# Designing a minibinder against PhnA

The starting design is a 73-residue minibinder that rests its first and third helices against the PhnA protein from Verrucomicrobiae.

Target sequence: MAALQSFGKDLARRAKSKCELCERAGEKLRIFEVPPEQRDPDMGRCLLLCGRCYEQADEPRRFQPGEHWRVLAGMAWSEIPMVQVMAVRLLRRQQDTQAWAREALATLDLEEEMETLVTECV

Starting design: MDLSGYSPKEANRIRTKYLLKLAKEIVAQQGSKEEALAELERQKEILAKEFSENAVDYFVLLYKVVVNKKFDQ

Predicted starting complex, target first:
Amino acid sequence: MAALQSFGKDLARRAKSKCELCERAGEKLRIFEVPPEQRDPDMGRCLLLCGRCYEQADEPRRFQPGEHWRVLAGMAWSEIPMVQVMAVRLLRRQQDTQAWAREALATLDLEEEMETLVTECV
Amino acid sequence: MDLSGYSPKEANRIRTKYLLKLAKEIVAQQGSKEEALAELERQKEILAKEFSENAVDYFVLLYKVVVNKKFDQ
């Protein structure tokens, strides 16, 4: 049994059974390990994501900028640290093509240590 | 810590600044990465009594960033 699956109950409780990026309810959720991959599994670096968010976050070539991601402007302020990290990364991926993403990023004031976490996966 | 007079966004900013400051203070007292990581486990138990799980997780992640900056340079 994979170590990530042992986190499922606690992650579902934290996520309130909703996608932790787009907040969609009522869909099957998958455990997403926030890059970079850790030597030892760490629940604090995992998210529960719906299939759409998982596929687009997992592979940059599958990422589709657009309206689906406008929720990230709010999620960039999440108290859940890896939600914040992924929201900022995905907003930055869209800043060249989406004015709302650039505007959301302009309002952020990240601590140096949080910026380190955001940028540790190039 | 009583943040009831602040908006959720402001409360989160104040809480995370406090936790980051605490992490820096504790790591400054540690003589090695191994010692710092052992101290982290003690601090998690202490913080869990007064802070939410999300706040403790935030502290853990930032503590490790501070540890790596001090000992992995």

Helix 1 meets target W77 and the acidic E79, E111 and E113. Helix 3 lays hydrophobic side chains against target P81, M82, M114 and L117, flanked by salt bridges. All structures and binding outcomes here are computational estimates, and none has been measured.

Changes always name binder residues, and each trial is built on and compared with the best design so far.

## Trial 1: K9M and N54D

Q: What do K9M in helix 1 and N54D in helix 3 do?

A: They are predicted to weaken binding greatly and are dropped. M9 still rests on target W77, but D54 loses asparagine's hydrogen bond to target E79. The new carboxylate probably repels that glutamate.

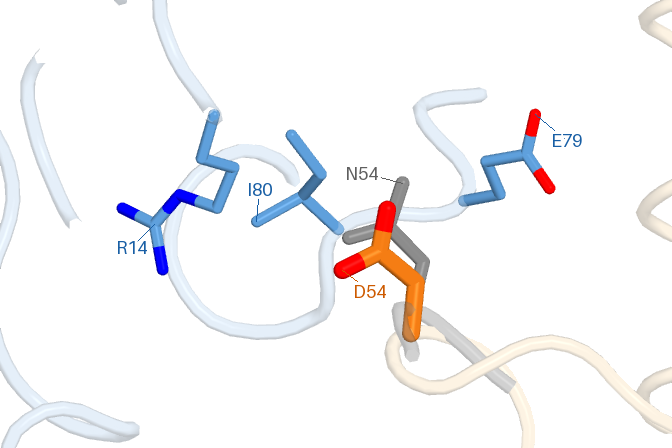
N54D near target R14, E79 and I80, with the old side chain gray, the new one orange and target residues blue. Only one of the repeated predictions is pictured each time, with dashes for its possible hydrogen bonds; the discussion ignores those that don't recur across predictions.

## Trial 2: R15K, D57A and Y58H

Q: How does the design fare with R15K, D57A and Y58H?

A: Predicted binding weakens, so the starting design stays. K15 keeps the salt bridge to target E79, and A57 gives up only a marginal contact. H58 still meets target P81 and M114, though its smaller, more polar ring may cover them less well. Binder N54 also loses its hydrogen bond to target E79.

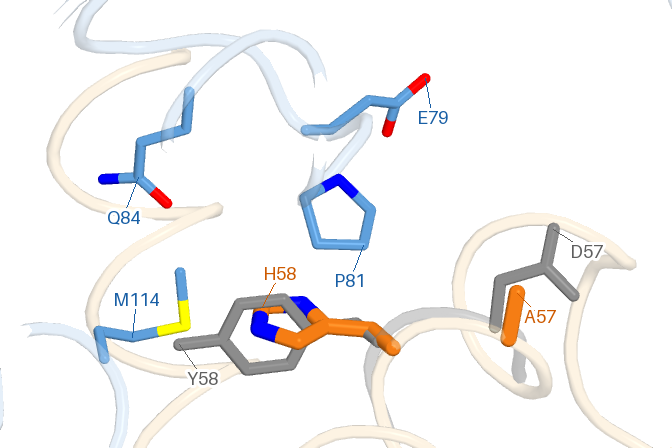
Y58H and D57A with target E79, P81, Q84 and M114.

## Trial 3: K9T, L20V and L62A

Q: What follows from shortening side chains with K9T, L20V and L62A?

A: The set is predicted to strengthen binding and is carried forward. T9 stays on target W77, while V20 lets go of target E113 and A62 of target M114. Binder N54 trades its hydrogen bond to target E79 for packing against I80, and binder L61 and V66 reach target L117 and E113, respectively. Smaller side chains may let the helices settle differently.

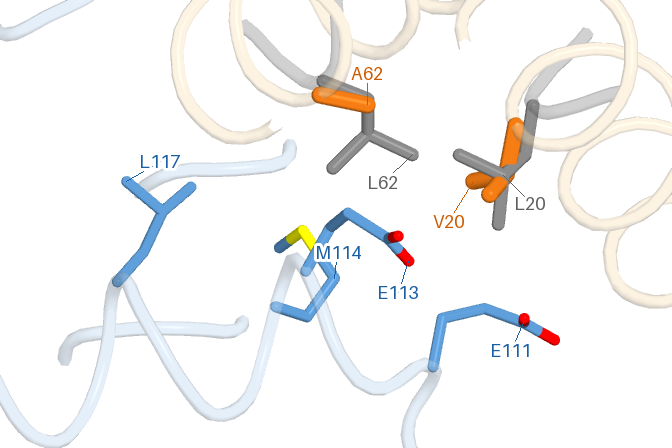
L20V and L62A with target E111, E113, M114 and L117.

## Trial 4: R13K and N54R

Q: Do R13K and N54R help or hurt?

A: They are predicted to weaken binding sharply and are discarded. Binder R13 had formed a salt bridge with target D109, and N54 had rested on target I80. The variant cannot be placed reliably, so no new contacts explain the result.

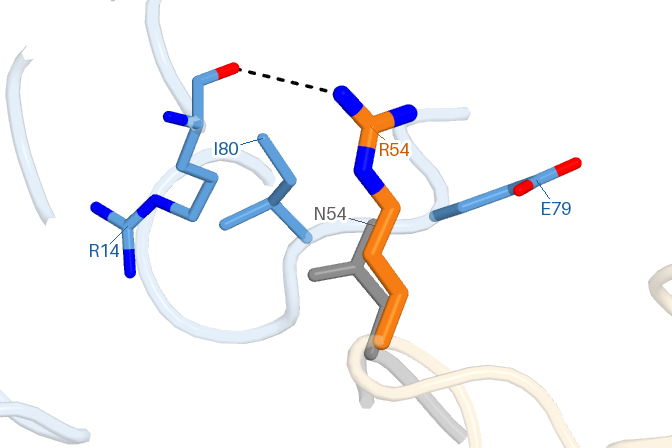
N54R with target R14, E79 and I80.

## Trial 5: P8T and R15Q

Q: What comes of P8T and R15Q in helix 1?

A: Predicted binding is about the same, and neither is kept. Both old residues only grazed target E79. Q15 now hydrogen-bonds to it and T8 has no lasting contact, while binder L61 slips off target L117. Gains and losses may cancel.

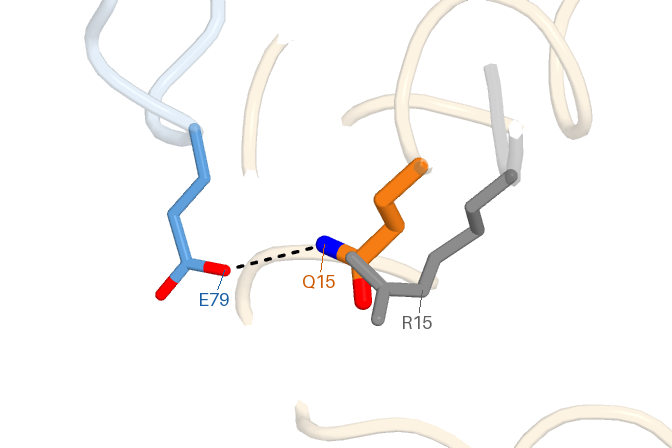
R15Q beside target E79.

## Trial 6: R13E and K17M

Q: How does helix 1 respond to R13E and K17M?

A: Binding is predicted to weaken greatly, so the pair is dropped. Salt bridges to target D109 and E111 disappear, leaving E13 against target W77 and M17 just brushing target E111. This acidic loop seems to prefer a positively charged partner.

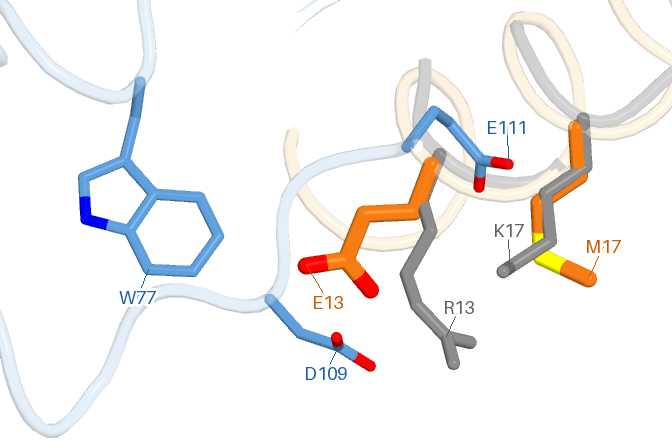
R13E and K17M with target W77, D109 and E111.

## Trial 7: L61A and A62F

Q: What if L61A and A62F shift bulk along helix 3?

A: This is predicted to weaken binding severely and is not kept. A61 retains target P81 but loses M82 and L117. F62 spreads over target E111, E113 and M114, yet it apparently cannot replace the leucine's packing, or is itself too bulky.

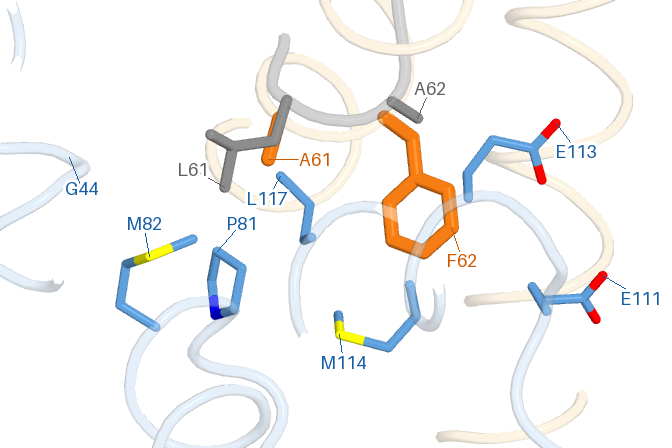
L61A and A62F with target P81, M82, E111, E113, M114 and L117.

## Trial 8: Y58R and A62L

Q: What is the effect of Y58R and A62L in helix 3?

A: They are predicted to strengthen binding, and both are kept. Tyrosine had packed against target P81 and M114. R58 keeps the proline contact and adds hydrogen bonds to target Q84 and the S78 backbone, while L62 regains target M114. Binder N12 also bonds to the backbone of target W77 and S78. Arginine plausibly suits this spot because its stem packs while its tip donates hydrogen bonds.

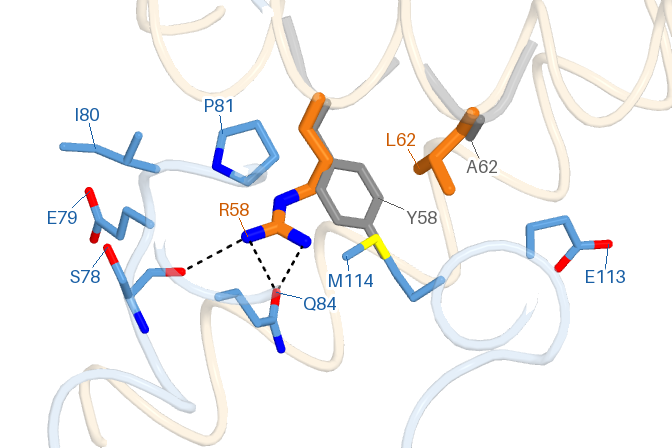
Y58R and A62L with target S78, P81, Q84, E113 and M114.

## Trial 9: N54W, L61I and K69R

Q: Where do N54W, L61I and K69R lead?

A: Predicted binding weakens greatly, and the set is dropped. W54 leaves target E79 and I80 for R14, I61 exchanges target R45 for L117, and R69 moves its salt bridge from target E112 to E113. Binder N12 loses its backbone hydrogen bonds, perhaps because the bulky tryptophan disturbs the fit against that loop.

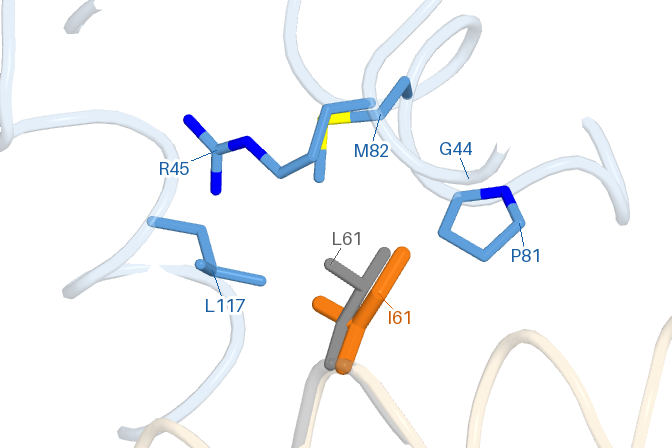
L61I with target G44, R45, P81, M82 and L117.

## Trial 10: R13F and K17Y

Q: How do the aromatic changes R13F and K17Y fare?

A: They are predicted to weaken binding substantially and are set aside. Binder R13 had lain against target W77, and K17 against target E111. The rings merely skim the target's acidic loop, where flexible, positive side chains probably fit better.

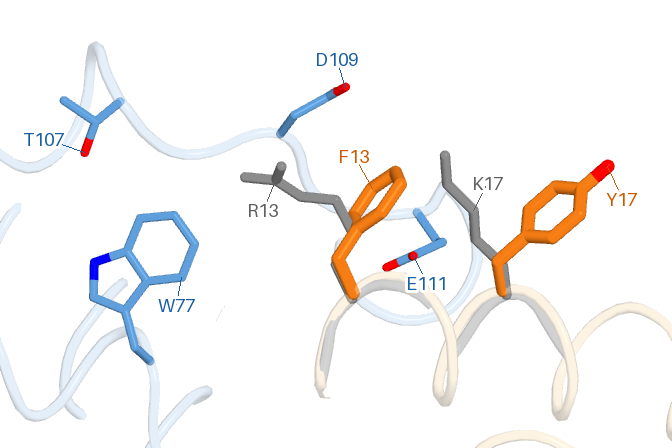
R13F and K17Y with target W77, T107, D109 and E111.

## Trial 11: K17V and K69N

Q: What happens when K17V and K69N replace lysines?

A: Predicted binding is essentially unchanged, and the lysines stay. V17 still touches target E111, while N69 gives up the salt bridge to target E112. That bridge may contribute little, as is common for exposed ion pairs.

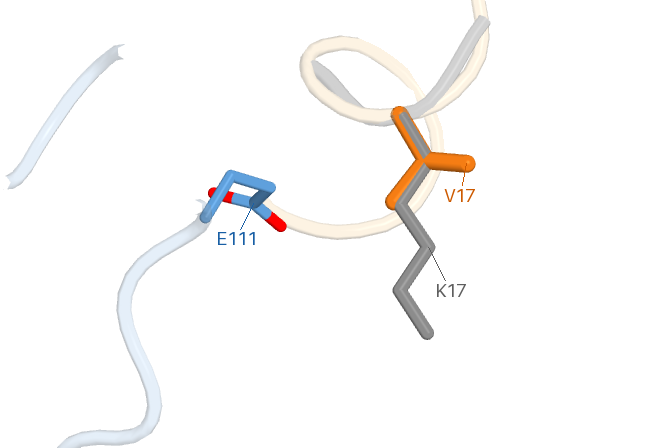
K17V beside target E111.

## Trial 12: L61K and K69Q

Q: What do L61K and K69Q do in helix 3?

A: They are predicted to weaken binding drastically and are discarded. L61 had nestled against target R45, P81 and M82, and K69 had paired with target E112; the variant has no reliable placement. Since position 69 tolerated asparagine, the likelier cause is a lysine charge in a hydrophobic patch beside an arginine.

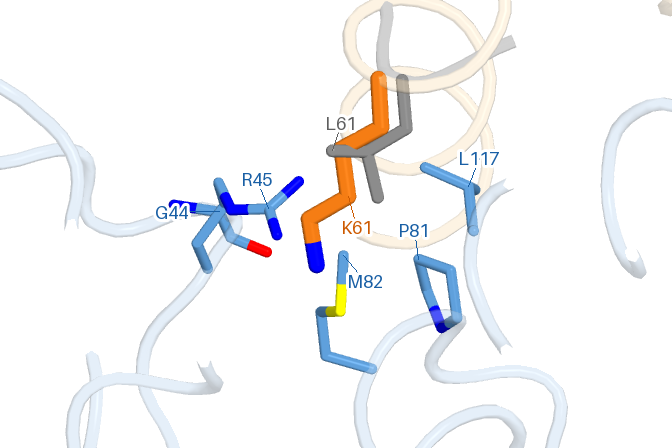
L61K laid onto the earlier design's pose, with target G44, R45, P81, M82 and L117.

## Trial 13: T9K and D57A

Q: Do T9K and D57A help or hurt?

A: They are predicted to strengthen binding and are carried forward. K9 keeps threonine's contact with target W77 and adds a hydrogen bond to the target T107 backbone. A57, like the aspartate, hardly meets target P81. Binder N12 gains packing against target W77 and a hydrogen bond to Q84. Lysine's reach may help, as may less negative charge facing an acidic surface.

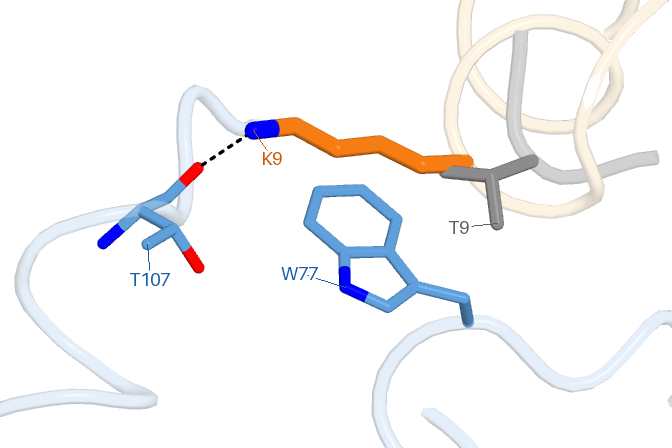
T9K with target W77 and T107.

## Trial 14: N54H and R58N

Q: What results from N54H and R58N?

A: Binding is predicted to weaken greatly, so neither is kept. H54 keeps target E79 and I80 and adds R14. N58 still meets target P81 but loses the hydrogen bonds to S78 and Q84, probably because it is too short. Binder K9 and N12 also lose bonds to the target backbone.

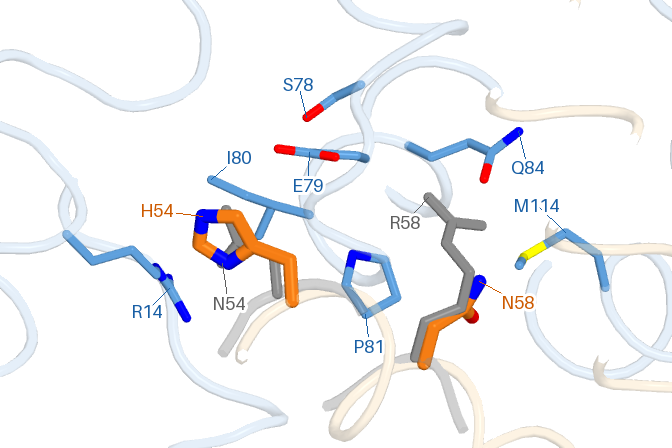
N54H and R58N with target R14, S78, E79, I80, P81 and Q84.

## Trial 15: N12D, E53V and L61I

Q: How does the design respond to N12D, E53V and L61I?

A: Predicted binding weakens sharply, and the set is dropped. D12 loses the hydrogen bonds to target W77, S78 and Q84 and puts negative charge near target E79. V53 forfeits the salt bridge to target R13, and I61 again swaps target R45 for L117. Any of these could contribute.

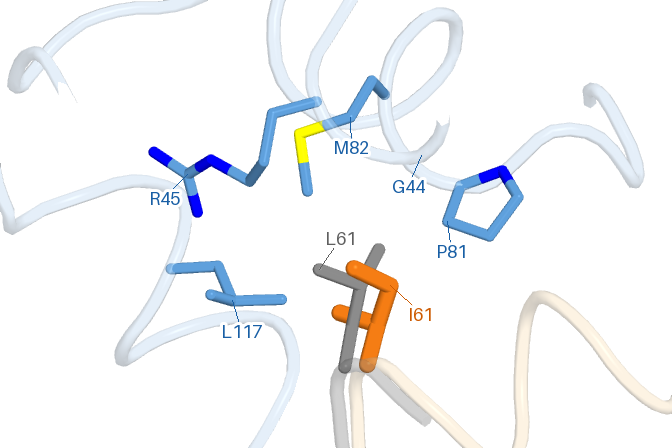
L61I among target G44, R45, P81, M82 and L117.

## Trial 16: K17F and K69L

Q: What comes of the hydrophobic changes K17F and K69L?

A: Predicted binding holds about level, and the best design so far stays. F17 only grazes target E111, where lysine had packed, and L69 loses the salt bridge to target E112. Neither lysine appears essential, which points to binder R13 as the likelier source of the losses in trials 6 and 10.

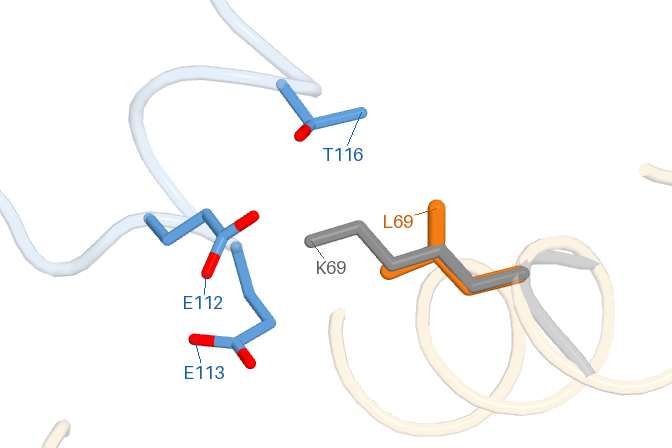
K69L with target E112, E113 and T116.

## The final design

The overall best comes from trial 13: MDLSGYSPKEANRIRTKYLVKLAKEIVAQQGSKEEALAELERQKEILAKEFSENAVARFVLLYKVVVNKKFDQ

It carries L20V, D57A and Y58R, with positions 9 and 62 back at their starting residues. It is predicted to bind far more strongly than the starting design, and its interface is modelled with confidence.

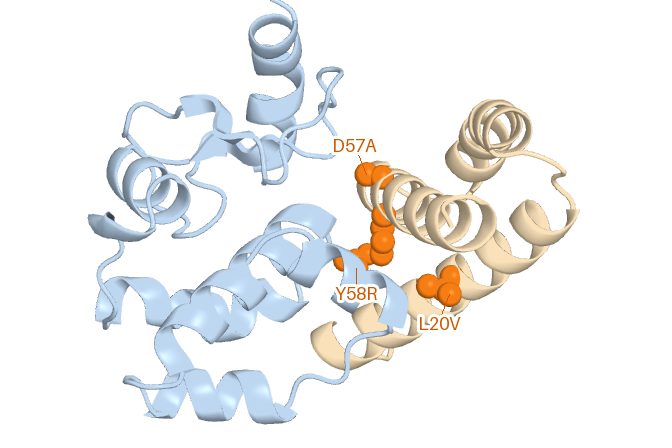
The final complex, with the target pale blue, the binder pale orange and side chains that differ from the start as orange spheres.

## What this target wants from a binder

Changes always came in groups, so individual roles are inferred. The predictions favor hydrogen-bond donors facing target W77, S78 and Q84, supplied by binder N12 and the long R58. They also favor leucine at binder position 61 against target P81 and M82, a small neutral asparagine at 54, and arginine at 13 near target D109. Binder K9, L62 and V65 complete the modelled interface, while positions 17 and 69 tolerate variety.

The predictions disfavor acidic residues at binder positions 12 and 54 near target E79, larger side chains at 54, replacing binder R13, and making position 61 smaller, beta-branched or charged.